The target was a DUF4262 domain-containing protein from Alphaproteobacteria.

Target sequence: MRTALDAPLEALDESDQDFVEKVRQYGWAFTSVPADEQGPGFRFTTGLWHSTGHAELILFSMKRDIVRDVFADLFRAAKAGNRLPTSESTDRAFANLPAYAFPVATRFYPEYLGRSRWFYGGDDFPCLQIVWPDRESRFPWQPGFNPEFADDQPDLSERGWKQEVSG

Starting minibinder sequence: MELSLEERLRVARRELDEYRRRRGPGGDRIEDPLSEEEAERRRAAGRLASRGASAENFALLIDYDQ

Predicted structure:
């Protein structure tokens, strides 16, 4: 798989070179994007696909150290051949909360995955959104979901979360 | 005709630069990952932050400053 790791040095500025070195050293890196008027903040990986064959990951609104630890654990699991299941409840993302993971539709890649699009030279890589529940373990598509959290996670799936869960 | 890797990286870099310009100062940040060694030390010590996630400490998970 050819990536920015294979680019000549003259094609990379200092920031790009620093990023590439992190992926060489750790097998992955991640990017944090603050909230703005367009939506909530988020964090996403670059390098999981290249290093392990696992999809990249994106996660909205959670604190950096939580997300870093989640991504690191999933990277380690991916190196051991374990894959995050999709479109069903899983306990593999958080120790004490359920989660779902949904493929991100490629139409959302330009808005959310810029560093990864650069690293792979386009959109030919998979990404999963990790979706977290409210305090009562209810997810945004479920009856009774707490509306205080409704704006914390956009739906980036191809058909909508509810349809993806139904199969 | 399919673009070469170098051409694809150049195009994607331009799009990335435009996106970052729209975000302004303090936009996206490249983060250091945990090394495998550091993650193992934290897991062994029971200090991995995601292990504390629960309904009781839910407010500690959300980044209200983003």

Nothing was tested in the laboratory: all structures and effects on binding are a model's predictions.

## Candidate 1: L5->Q

What L5->Q did, basically, was leave predicted binding about as it was. In the binder's first helix, leucine had rested against target R2 and T3, and glutamine kept only R2. Binder R8 also stopped packing against target G121. Neither loss seemed costly, and the starting sequence remained the working design.

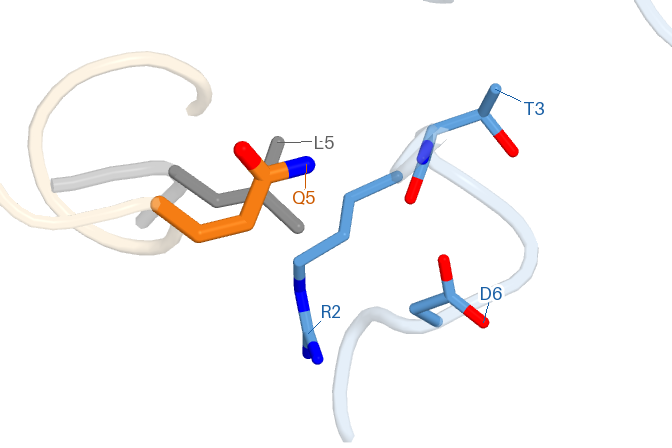
L5->Q, with the old side chain in gray, the new one in orange, and target R2, T3 and D6 in blue. Only one of the repeated predictions is pictured each time, with dashes for its possible hydrogen bonds; only those that persist from model to model count as bonds in the text.

## Candidate 2: S50->F

As for S50->F, modelled binding was essentially unaffected. This loop position lost its backbone hydrogen bond with target A95, and phenylalanine found no lasting partner. Binder F58 gained contact with target L97, perhaps compensating. The serine stayed.

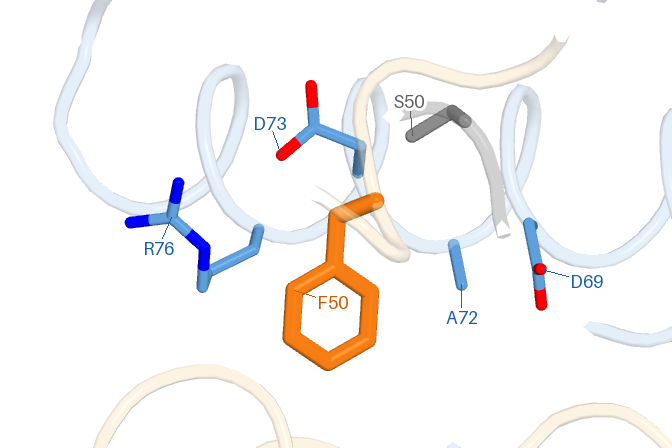
S50->F near target D69, A72, D73 and R76, with the old binder superimposed on the new pose.

## Candidate 3: L5->N

The computation for L5->N gave practically unaltered binding. Like glutamine, asparagine held target R2 and let go of T3, while binder L9, A12 and Y19 picked up contacts. With both amides tolerated, position 5 apparently did not need a hydrophobic side chain. The replacement was not kept.

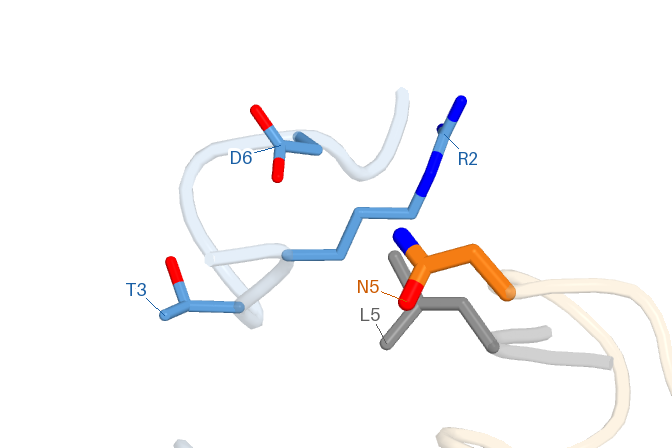
L5->N beside target R2, T3 and D6.

## Candidate 4: R8->N and L60->D

Together, R8->N and L60->D had no clear effect on predicted binding. In the first helix, the shorter asparagine gave up arginine's hydrogen bond to the backbone of target G121. Loop position 60, which had only grazed target K63, gained a backbone hydrogen bond to it. Loss and gain may have cancelled, or both may have mattered little. Neither replacement was retained.

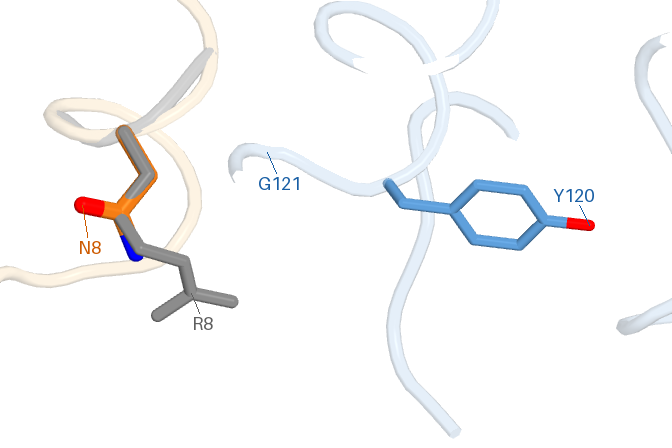
R8->N beside target Y120 and G121.

## Candidate 5: Q66->V

Basically, Q66->V left modelled binding where it stood. The binder's terminal glutamine had hardly reached target A35 and G41, whereas valine settled against P34, G41 and R43. Extra packing may be worth little at a chain end, which is often mobile. The working design was unchanged.

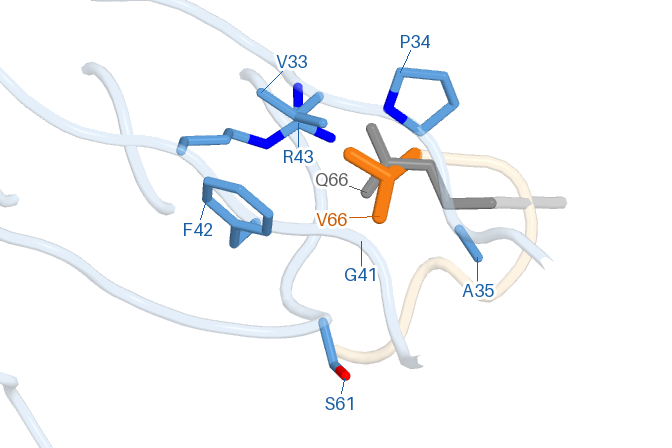
Q66->V among target residues including P34, A35, G41 and R43.

## Candidate 6: Y19->W and Q66->R

With Y19->W and Q66->R, predicted binding improved. In the first helix, tyrosine had only skimmed the target. The larger tryptophan pressed against target V33 and E111 and hydrogen-bonded to the E111 backbone, a combination that suits its broad ring and NH donor. At the binder's end, arginine lay against target A35 and formed a salt bridge with D152. Either replacement could have supplied the gain, and both entered the working design.

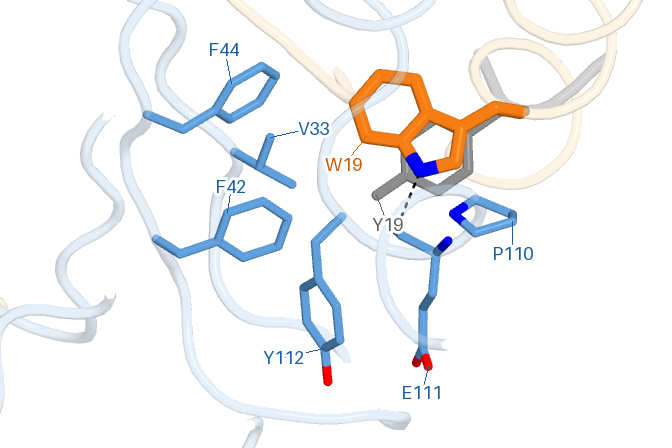
Y19->W among target residues including V33, F42, P110 and E111.

## Candidate 7: Y64->R

The computed result of Y64->R was far tighter binding. Tyrosine, in the binder's terminal loop, had lacked a stable partner. Arginine hydrogen-bonded to the backbone of target E148 and formed a salt bridge with target D152, which binder R66 released. The size of the gain suggested that position 64 was the better place from which to offer this acidic residue a positive charge. The replacement was carried forward.

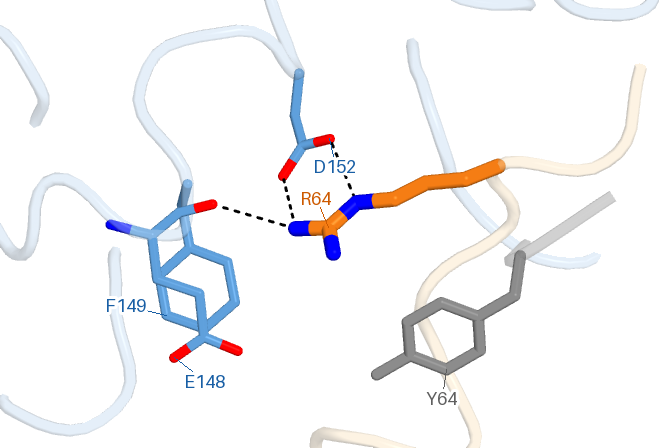
Y64->R beside target E148, F149 and D152.

## Candidate 8: L61->V

L61->V made little difference to expected binding. Valine preserved both the loop's backbone hydrogen bond with target K63 and its packing against target I66. A smaller hydrophobic side chain seemed sufficient here, but the working design kept leucine.

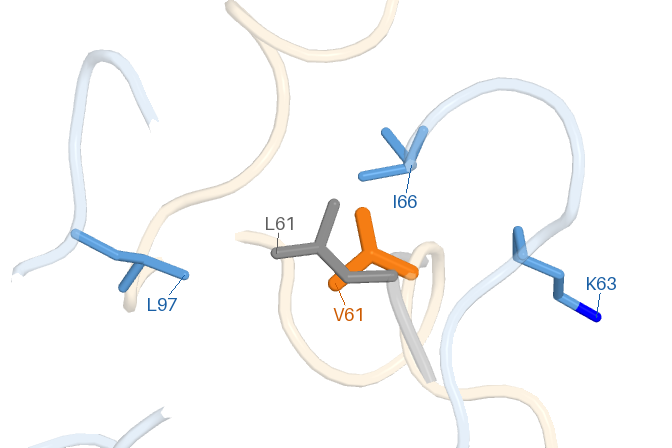
L61->V beside target K63, I66 and L97.

## Candidate 9: G27->A

What G27->A did was leave predicted binding much the same. Glycine and alanine alike only brushed target S32, V33 and P34 from this loop, although neighbouring binder D28 gained contact with target T31. The candidate was set aside.

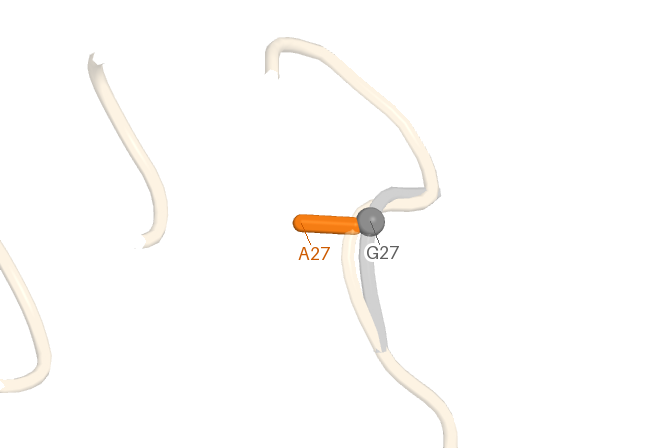
G27->A, with no target residue near enough to be drawn.

## Candidate 10: G26->K

In the case of G26->K, modelled binding suffered. Lysine, like glycine, scarcely met target P34, so its own contacts did not explain the result. Nearby, binder R23 lost its hydrogen bond to the target P34 backbone and its packing against D36, and other first-helix contacts shifted. Glycine may have allowed a loop shape that lysine disfavored, and it stayed in place.

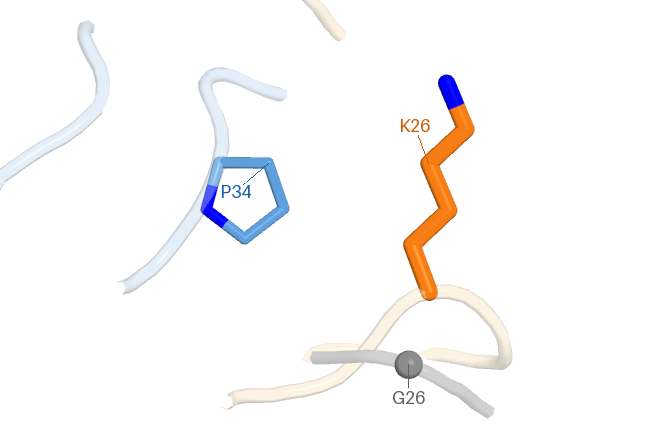
G26->K beside target P34.

## Candidate 11: E36->V

For E36->V, the computation gave tighter binding. In the binder's second helix, glutamate had formed a salt bridge with target K79. Valine traded that for packing against target F75, R76 and K79, plausibly because the aromatic ring and the long carbon stems of the basic residues offered a nonpolar surface. Binder L34 also gained a backbone hydrogen bond to target W28, and binder A39 reached target A72. Valine joined the working design.

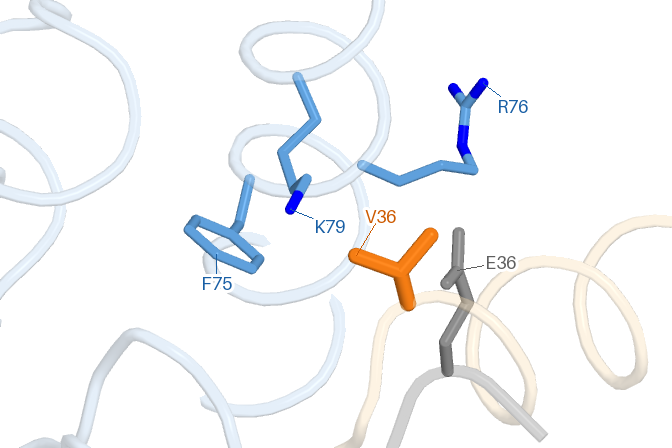
E36->V beside target F75, R76 and K79.

## Candidate 12: R23->S and A55->P

The pair R23->S and A55->P weakened predicted binding. In the first helix, serine lost arginine's salt bridge with target D36 and most of its contact with V33. Proline gained packing against target L97, but in the same loop binder S50 lost its backbone bond with target A95, and binder F58 left target P133. The missing salt bridge was a plausible cause, though proline's rigidity could also have hurt. Both replacements were dropped.

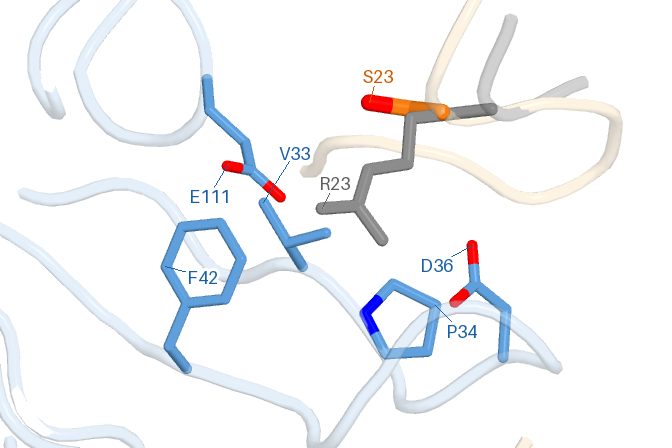
R23->S among target residues including V33, P34 and D36.

## Candidate 13: F58->I

In essence, F58->I left expected binding as it was. From its loop, phenylalanine had covered target L97, W132, P133, D134, R135 and F149. Isoleucine retained W132, R135 and F149, perhaps the essential part of that patch. A new salt bridge between binder E40 and target R76 may also have offset the losses. Phenylalanine stayed.

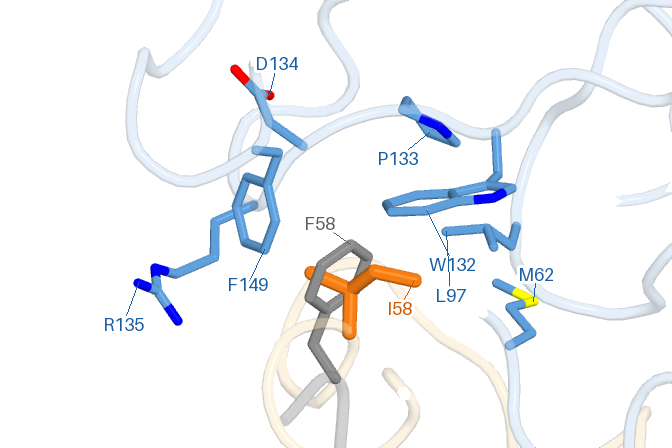
F58->I among target residues including L97, W132, R135 and F149.

## Candidate 14: G27->A

With G27->A, now made in a working design carrying V36, modelled binding improved. Alanine still made only glancing contact, and binder D28 again reached target T31, while binder R23 shifted its packing from target V33 to D36. These contacts did not clearly explain the difference from candidate 9. The benefit may have depended on the sequence background or reflected variation between predictions. Alanine was carried forward.

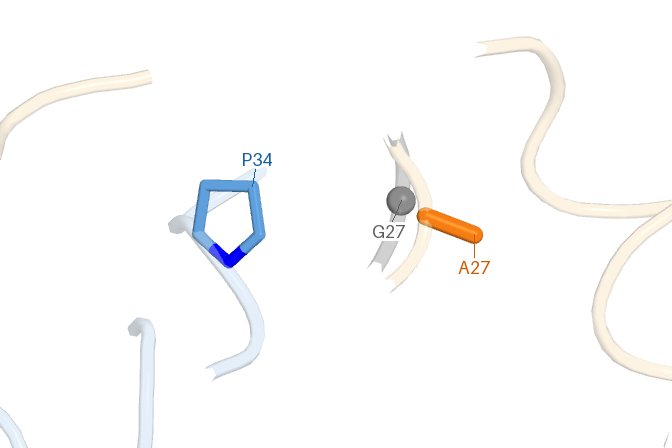
G27->A beside target P34.

## Candidate 15: E6->Y and V36->E

The computed result of E6->Y with V36->E was weaker binding. In the first helix, position 6 exchanged contact with target P8 for A11. Glutamate at 36 lost valine's close fit against target F75, R76 and K79 without recovering the earlier salt bridge, and the contacts that binder L34 and A39 had gained disappeared. Candidate 11 pointed to losing valine as the likely cause, although tyrosine was never tested alone. Neither replacement was kept.

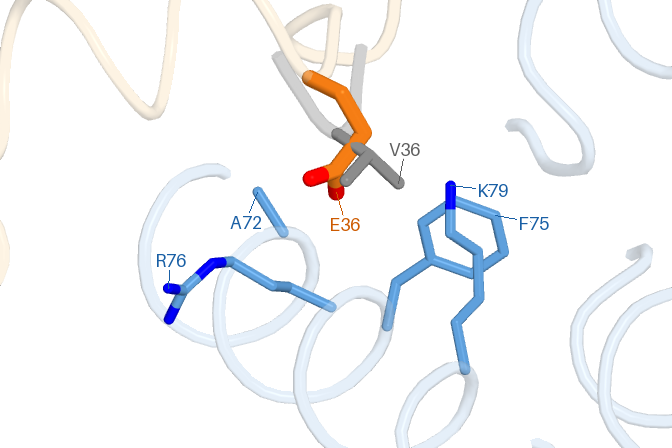
V36->E beside target A72, F75, R76 and K79.

## Candidate 16: I62->N

I62->N weakened predicted binding. In the terminal loop, isoleucine had leaned on target W132, whereas asparagine hydrogen-bonded to the backbone of target S61. That bond probably could not repay the loss of nonpolar contact with the tryptophan ring, and binder R23, V36 and S50 lost contacts too. Isoleucine was retained.

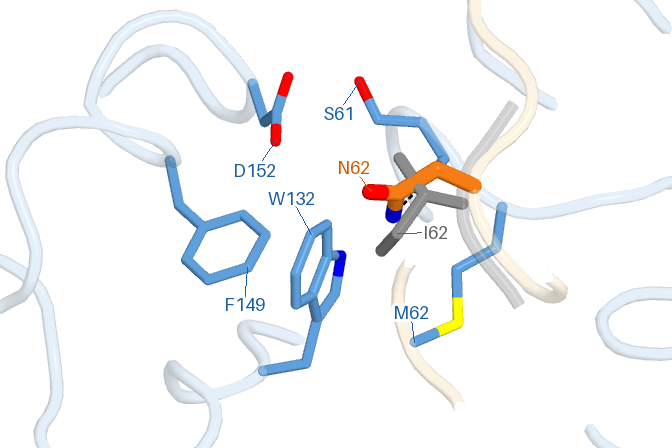
I62->N among target residues including S61, M62 and W132.

## The final design and the target's preferences

The best design overall was candidate 14, which carried Y19->W, G27->A, E36->V, Y64->R and Q66->R. It was predicted to bind far better than the start, with a confidently modelled interface.

Final sequence: MELSLEERLRVARRELDEWRRRRGPGADRIEDPLSVEEAERRRAAGRLASRGASAENFALLIDRDR

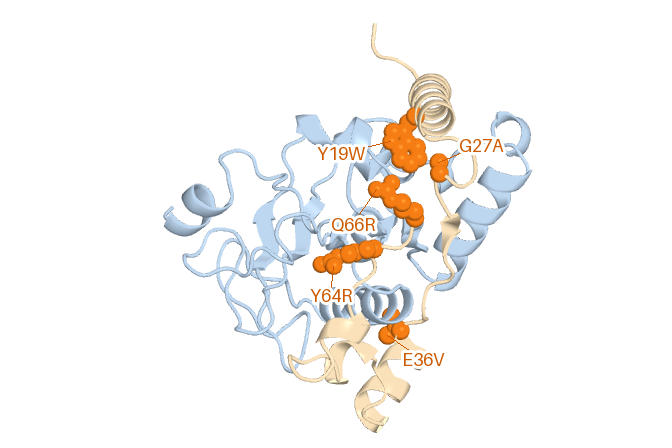
The final complex, with the target in pale blue, the binder in pale orange, and side chains that differ from the start as orange spheres.

The predictions most clearly favored arginine at binder position 64, facing target E148 and D152. They also favored hydrophobic side chains at two sites: valine at 36 against target F75, R76 and K79, and isoleucine at 62 against target W132. Binder W19 and R66 were supported only as a pair, A27 in only one background, and keeping R23 near target D36 only by a double replacement. Positions 5, 50, 58 and 61 tolerated what was tried, though only hydrophobic residues were tested at the last two.

Other contacts appeared in both the starting and final models but were never probed. Binder R29 and E31 paired with the backbone of target S32 and F30, binder E31 formed salt bridges with target R43 and R64, and binder A12 and R13 rested on target W118.

The predictions argued against replacing binder G26 with lysine, and against putting asparagine at 62 or glutamate at 36. At those last two sites, nonpolar packing was favored even over a hydrogen bond or a salt bridge.